Designing a minibinder against pantothenate kinase

The target is pantothenate kinase from Lactococcus lactis subsp. cremoris: MNEFINFDEISRETWQNLYNTSIAPLTHDELESIRSLNDEISLQDVEDVYLPLIHLLRLYKKNLEDMSYSKGLFLQKIVKTPPLIIGISGSVAVGKSTTARLLQLLLSRAFPKLTVDLVTTDGFLYTTDDLKNMGILDRKGFPESYDMEKLTSFLYHVKNGERFEVPIYSHETYDILPNQSQIIDSPDILIVEGINVLQNPQNQLLYISDFYDFSIYVDADEKLIEKWYLERFDSLLKLAKYDQTNFYHQFTKMPEDKVLNLARETWARVNRVNLREYIEPTRNRAEIILHKAENHHIDKIYLKKF

The starting minibinder is: MIEFLKELKEEGFTPEQIYALYMDLFHNLSDSLSAESFQRSQRRARDSGFYKKFLSDIEEILDS

The two are predicted to dock like this:
């Protein structure tokens, strides 16, 4: 069965001409500040791909407001427009975090009077102690390692205009910070980014997918994702080579072929499994798929019909 | 994944090397890490009590 049967395939050339407005709102320095390690997004990508996407998102925001107003008229009460929630998913190494930060910046400029918040699903990982007690510490990053009930509760509260304290995952401690949170309180637009954004856990009363007003999957062929994963690994080693305080420095003392093989085995045994079994199967749930080719070049867009 | 980590131990990788690989899995899963954030996290992780705790947790997994 064709996975994309319910999508319009649009070339980059066609897509960039659908919205033909003014100069990209970013400087080179601003783009660098949002870029993830080993990502190659350019100012041309912003102009060709992301500005038309912002225009499309304006339409979704307007439709949400119109429907809320219409419902208020029907129910004979004042109905506050809920936040526009945008889900962003994709494999590791494809640049989904850069996409999320770029959209946050661009949407903030397109809607200067509105609040645009960004949350990652990393904050919904179970704590290290929880993962140990559950016997799944070695499964961290896989679907069962996330508190999906809490993520669902978060989305529910946000849609109802209620304040929520999102836990913060620390990349310095590799754990949830026990006394810190990101407060989300009635934003106009909320971006949620993670490998699992489009997953629907079994036995849930509410489907997480029902809360996203728009969703983006950042896509690439598996072989390209493997290549980018290995390039990212190599970049981490280069950063560690001249820094003896860096924990990865010890890998720089190993034979190069042994280190390369270790990275390939890690990809095949862990990240590729996660991609094939849990991440990629959610791809066709997205409203839009941004397809990346060589050099992180977005060459086509799949836009869901309707 | 526990089988992969145990294979690394049998191949002679130290617990510190296995810990560093485990951290790499998260850096790649997170996808949000900048070069500056990576360098900062590696220095702080080595000096923190979380390094010792996490290393102990990895050793428990390897011995299970």
């Amino acid at each position: 069965m064709n996975e994309f049967i319910n999508f319009d395939e649009i070339s980059r050339e066609t897509w960039q001409n659908l919205y033909n407005t003014s100069i990209a709102p970013l400087t080179h320095d601003e783009l660098e500040s949002i870029r993830s390690l080993n990502d190659e997004i350019s100012l041309q990508d912003v102009e060709d791909v992301y500005l038309p996407l912002i225009h499309l998102l304006r339409l979704y925001k307007k439709n949400l407001e119109d429907m809320s107003y219409s419902k208020g008229l029907f129910l004979q009460k004042i109905v506050k427009t809920p936040p526009l929630i945008i889900g962003i998913s994709g494999s590791v190494a494809v640049g989904k975090s850069t996409t999320a930060r770029l959209l946050q910046l661009l949407l903030s400029r397109a809607f200067p009077k509105l609040t645009v918040d960004l949350v990652t699903t990393d904050g919904f990982l179970y704590t290290t102690d929880d993962l140990k007690n559950m016997g799944i510490l070695d499964r961290k990053g896989f679907p069962e390692s996330y508190d999906m009930e809490k993520l669902t509760s978060f989305l529910y509260h946000v849609k109802n205009g209620e304040r929520f304290e999102v836990p913060i995952y620390s990349h310095e401690t590799y754990d949830i910070l026990p006394n810190q949170s990101q407060i989300i309180d009635s934003p106009d637009i909320l971006i949620v980014e993670g490998i699992n954004v489009l997953q629907n856990p079994q036995n849930q009363l509410l489907y997480i997918s029902d809360f996203y007003d728009f969703s983006i999957y950042v896509d690439a062929d598996e072989k390209l994702i493997e290549k980018w994963y290995l390039e990212r690994f190599d970049s981490l080693l280069k950063l560690a080579k001249y820094d003896q305080t860096n924990f990865y420095h010890q890998f720089t003392k190993m034979p190069e072929d042994k280190v390369l093989n270790l990275a390939r085995e890690t990809w095949a045994r862990v990240n590729r499994v996660n991609l094939r079994e849990y991440i990629e199967p959610t791809r066709n749930r997205a409203e839009i798929i941004l397809h990346k080719a060589e050099n992180h070049h977005i060459d086509k867009i799949y836009l869901k019909k309707f | 994944m526990i089988e992969f980590l145990k294979e690394l131990k049998e191949e002679g990788f130290t617990p510190e090397q296995i810990y560093a690989l485990y951290m790499d899995l998260f850096h790649n899963l997170s996808d949000s890490l900048s070069a500056e954030s990576f360098q900062r996290s590696q220095r702080r992780a080595r000096d923190s009590g979380f390094y010792k705790k996490f290393l102990s947790d990895i050793e428990e997994i390897l011995d299970s």

All structures and binding effects here, however believable, are computed predictions rather than measurements.

1. What does L21K+Q42N+I61Q do to the starting binder? It is predicted to impair binding, so the start remains the working design. No reliable pose emerges. L21, in helix 2, normally rests against target L262 and T266, where a charge is probably unwelcome. But Q42 also hydrogen-bonds to target Y174, and I61 touches target L137, so any of the mutations could matter.

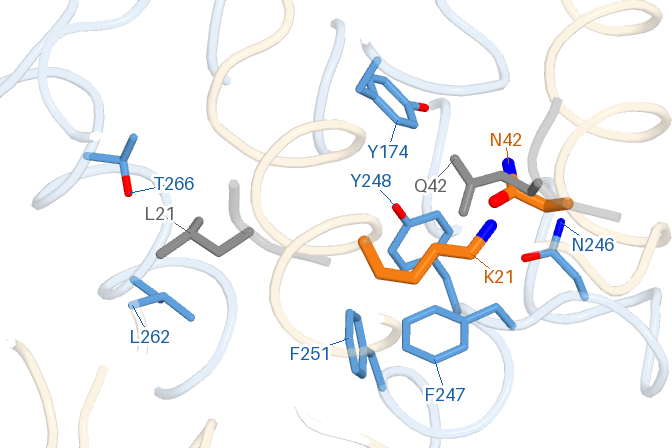
Q42N and L21K near target Y174, Y248, L262 and T266, with old side chains gray, new ones orange and target residues blue. The close-ups each come from a single predicted structure, whose polar contacts are dashed; the text follows the consensus of the predictions, so the two can differ.

2. How does L8P+E16D+H27R fare? It is a poorer predicted binder and is dropped. With no dependable pose, only the old contacts offer clues. Proline could disrupt helix 1 where L8 meets target L262, and arginine replaces a histidine that hydrogen-bonds to target Y174. E16 only grazes the target.

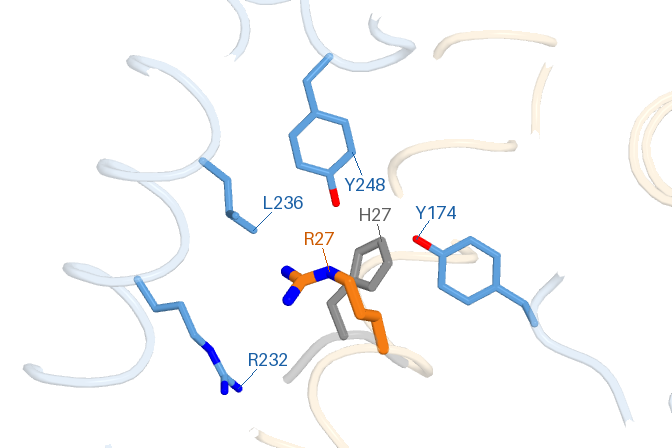
H27R beside target Y174, R232, L236 and Y248.

3. What about M1S, at the binder's tip? Predicted affinity falls, and methionine stays. M1 lies against target D138 and V270, whereas the serine variant cannot be placed with confidence. Serine may be too short and polar to cover that patch.

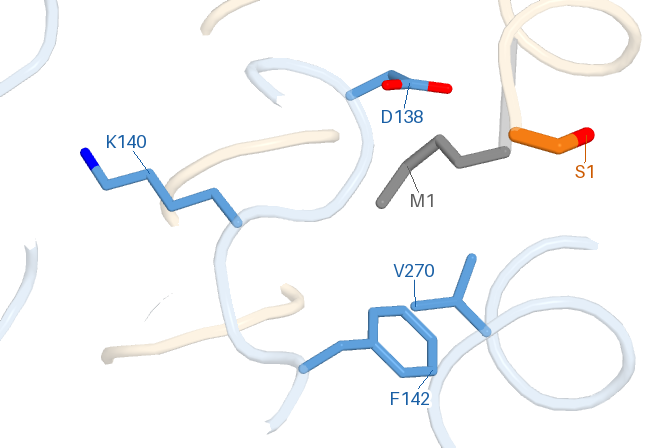
M1S near target D138, K140, F142 and V270.

4. Where does F4Q+D31L+F50Y+E60Y lead? To a predicted loss, and the mutations are discarded. The binding mode becomes uncertain. D31, in the loop after helix 2, accepts hydrogen bonds from the backbone of target A93, G95 and K96 and pairs with target K96 and R232, which a leucine side chain cannot do. Yet F4's contact with target E265, T266 and R269 and E60's salt bridge to target K132 are also at stake.

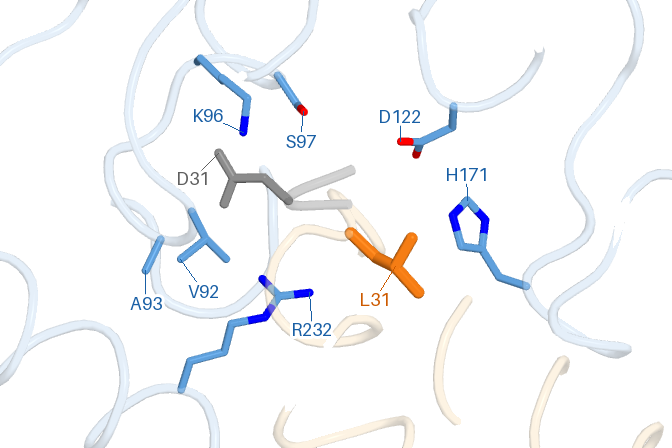
D31L among target A93, K96, S97 and R232.

5. What follows from H27N+L33F+F38L? The variant is predicted to bind more weakly and is set aside. It has no trustworthy pose. H27's bond to target Y174 and F38's fit against target L236, L239 and Y248 are both exposed to change, while loop residue 33 grows bulkier. Their effects cannot be separated.

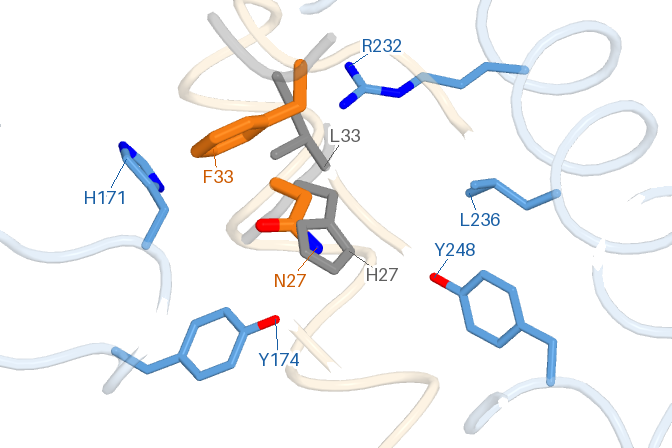
H27N and L33F near target H171, Y174 and R232.

6. How does the binder respond to E3W+Y22Q+L33V? Predicted affinity falls, leaving the start in place. The model settles on no clear pose. Y22, in helix 2, hydrogen-bonds to the backbone of target L137, which the shorter glutamine may not reach. E3 makes little contact and L33 bonds through its backbone, so the contacts say little about those mutations.

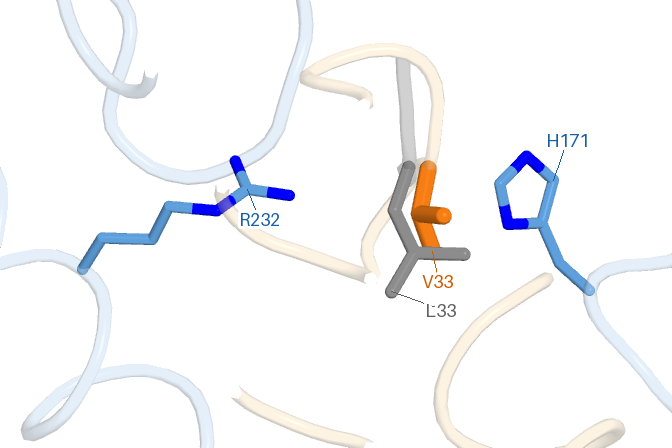
L33V beside target H171 and R232.

7. What does Q17M do in helix 2? It brings a predicted gain and enters the working design. Methionine meets the same target residues as glutamine, Q250 and F251, but its nonpolar chain probably suits the aromatic ring better. Nearby, binder L21 now reaches F251 too, and binder T14 hydrogen-bonds to Q250.

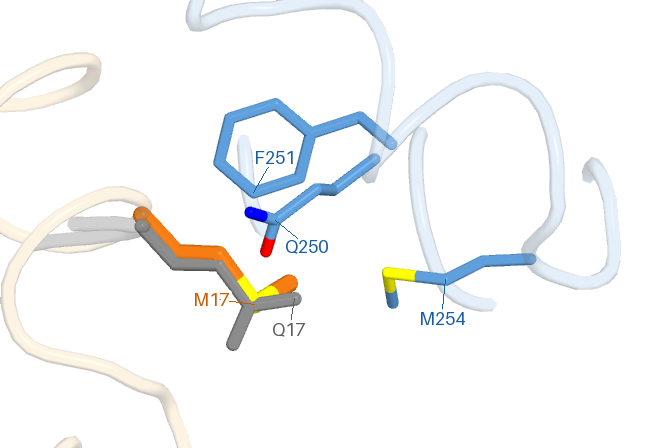
Q17M beside target Q250, F251 and M254.

8. What happens with L8I+N28L+L33N? This combination is predicted to impair binding and is not kept. I8 sits closer to target L262, and N33 hydrogen-bonds to target R101. However, residue 28 shifts from target Y229 to R232, and binder A20 loses its backbone bond to target Y248. Leucine may crowd helix 2, though it is not tested alone.

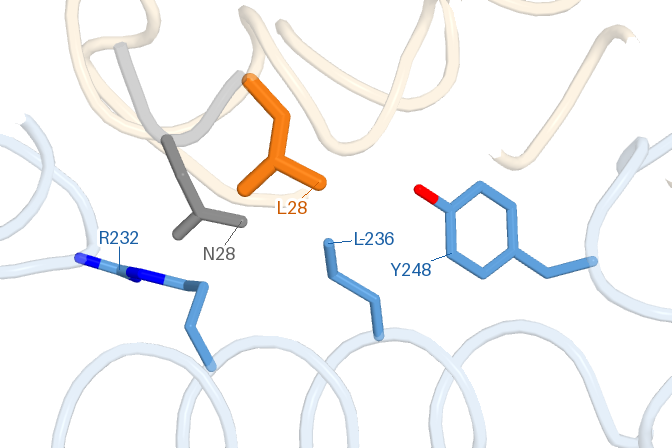
N28L near target R232, L236 and Y248, with the old binder laid onto the new pose.

9. What comes of H27D, late in helix 2? The result is a better predicted binder, now the working design. Histidine's contact with target Y174 gives way to a salt bridge with target R232, and binder D24 pairs with that arginine too. A negative charge beside this positive residue plausibly explains the difference.

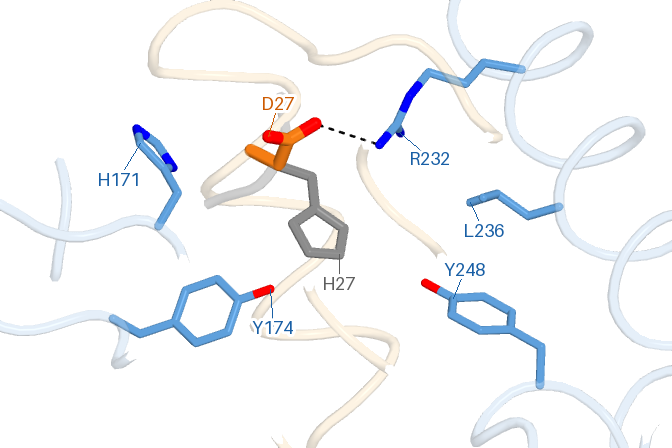
H27D among target H171, Y174 and R232.

10. What about D24N, about a helical turn earlier? Predicted affinity falls, so D24 stays. Asparagine keeps the hydrogen bond to target Y229 and adds one to Y248, but cannot form the salt bridge with R232. Binder L25 also loses touch with target Y229 and N271. In this setting, those losses seem to outweigh the new contacts.

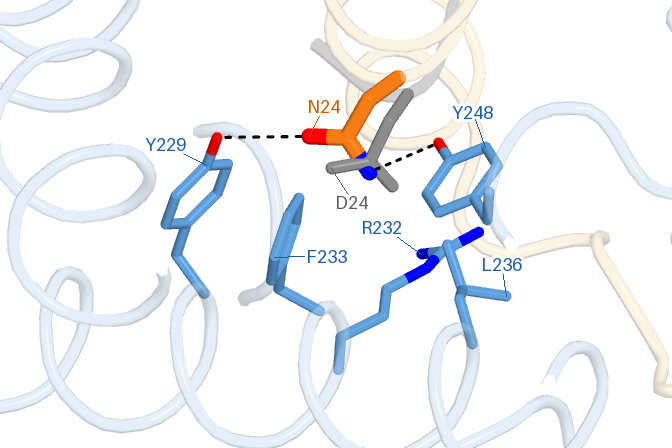
D24N near target Y229, R232, F233 and Y248.

11. How does Y22E+D31S+Q42H+D57H turn out? It gives a large predicted loss and is rejected. No convincing pose remains. Each replaced residue has a polar partner on the target: Y22 the backbone of L137, D31 the backbone of K96, Q42 the side chain of Y174, and D57 that of K132. Disturbing them together may remove too much support.

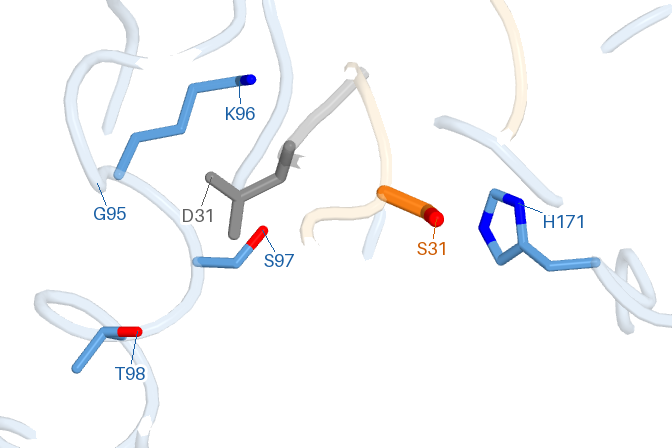
D31S beside target G95, K96 and S97.

12. What is the effect of N28A+A35P+Q39I+S41A? The set is predicted to improve binding and is carried forward. A28 gives up hydrogen bonds to target W267 and N271 but keeps its backbone bond to A93. In helix 3, P35 meets target R232 and S235, I39 lays a nonpolar chain against target L236 and L239, and A41 loses serine's bond to target H171. Binder S30 gains a bond to target D122. Better packing may compensate for the lost bonds, but no single mutation can be credited.

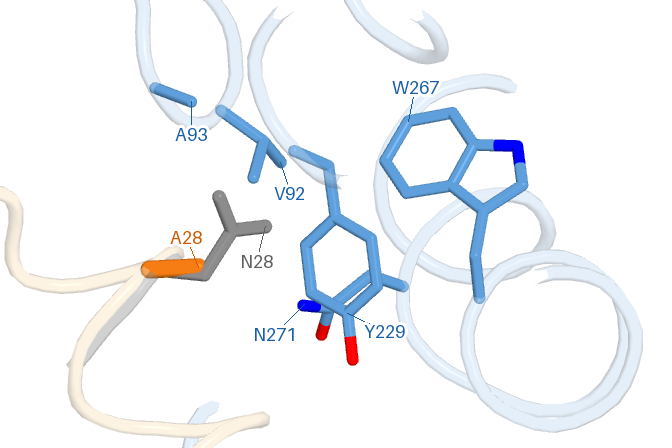
N28A among target A93, Y229, W267 and N271.

13. Where does I2L+M17Q+A28N+L29F leave things? With a poorer predicted binder, which is dropped. L2 keeps its contacts with target D138, and F29 reaches further, touching target V92, F142, N271 and N274. But N28 lacks the backbone bond to target A93, binder D24 loses its bond to target Y229, and M17Q undoes round 7. A wider footprint need not mean a better fit.

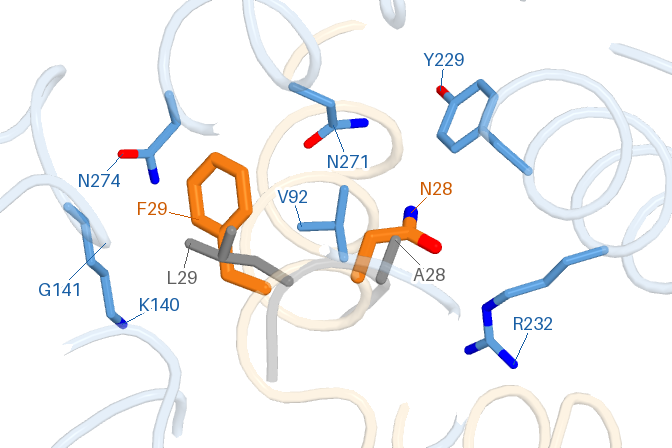
L29F and A28N near target V92, G141, Y229 and N271.

14. What does I2L+D24N+S37E do? Predicted affinity rises, and all three join the working design. L2 still meets target D138, and E37, in helix 3, has no lasting partner. N24 keeps the bonds to target Y229 and Y248 and also touches L236. Unlike in round 10, D24 has no salt bridge to surrender here, which may make the amide affordable. The contacts do not really explain the gain.

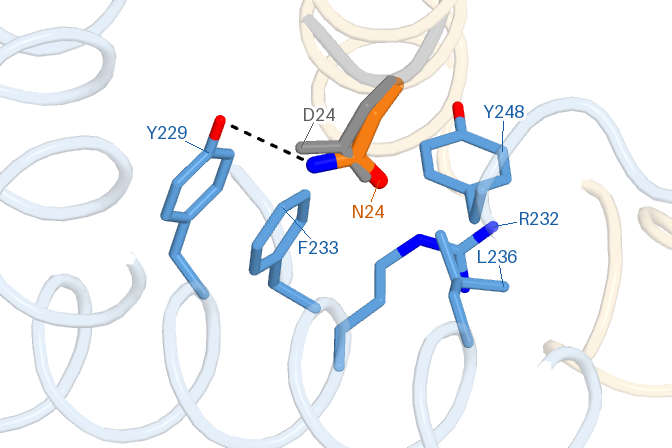
D24N near target Y229, L236 and Y248.

15. How does M17Q+D27S+L33G compare? It is predicted to bind more weakly and is not adopted. S27 offers target R232 a hydrogen bond in place of a salt bridge, and glutamine returns beside target F251. G33 keeps its backbone bond to R232 but has no side chain to rest on target H171. Each could contribute.

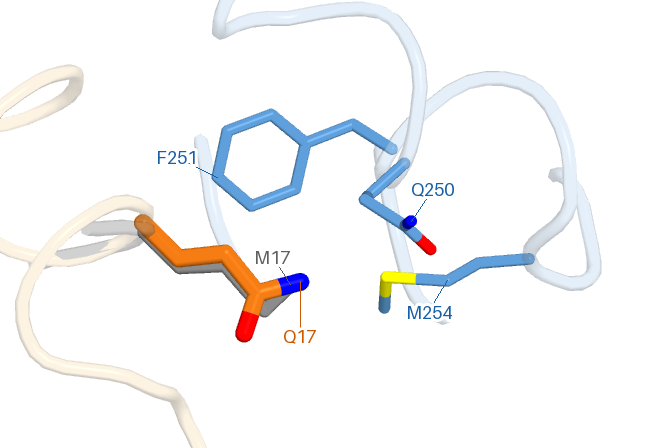
M17Q beside target Q250, F251 and M254.

16. What does F38I do in helix 3? Predicted affinity is essentially unchanged, and F38 stays. Isoleucine still touches target L236 but no longer Y174 or Y248. Meanwhile, binder D27 trades its salt bridge with target R232 for hydrogen bonds to H171 and Y174, a rearrangement that may offset the lost aromatic contact.

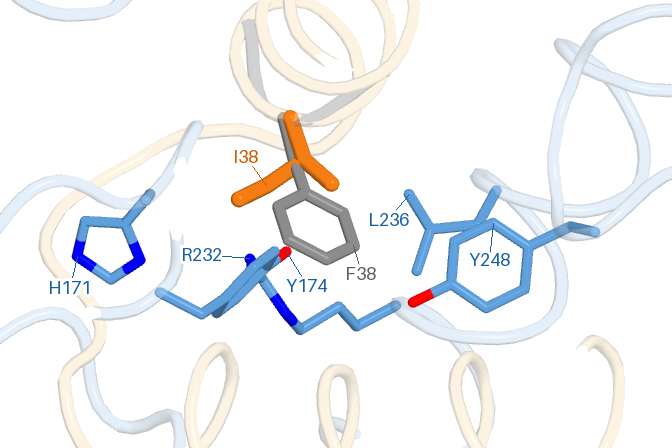
F38I near target Y174, L236 and Y248.

The best design overall comes from round 14. It carries I2L+Q17M+D24N+H27D+N28A+A35P+S37E+Q39I+S41A, has a confidently modelled interface, and is a far better predicted binder than the start.

Its sequence is: MLEFLKELKEEGFTPEMIYALYMNLFDALSDSLSPEEFIRAQRRARDSGFYKKFLSDIEEILDS

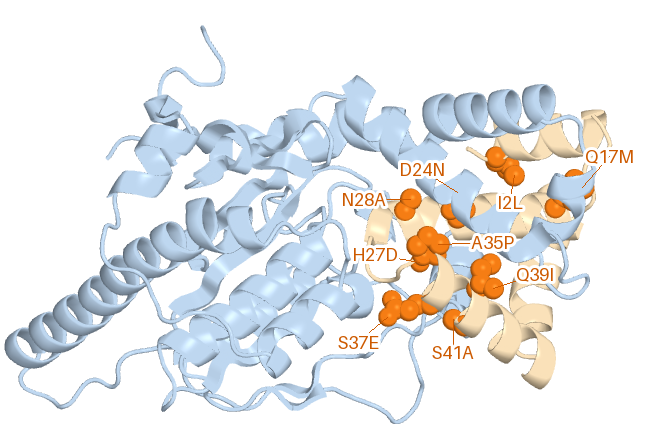
The whole final complex, with the target pale blue, the binder pale orange and side chains that differ from the start as orange spheres.

So what does this target want from a binder? The predictions favor an interface centered on helix 2 and the loop after it. The clearest preferences, each tested alone, are methionine over glutamine at 17 beside target F251, aspartate over histidine at 27 near target R232, and methionine over serine at 1 beside target V270.

Combined mutations suggest, less firmly, a nonpolar residue at 21 facing target L262, tyrosine at 22, a small residue at 28, leucine at 29 and 33, and aspartate at 31 against the backbone of target G95 and K96. Position 24 hydrogen-bonds to target Y229, and whether acid or amide serves better seems to depend on its surroundings. Helix 3 appears to want nonpolar side chains at 38 and 39 against target L236 and L239, with phenylalanine and isoleucine about equal at 38.

The predictions discourage putting polar groups on those nonpolar patches, stripping away several polar anchors at once, and adding bulk at 28 or 29 merely to touch more of the target.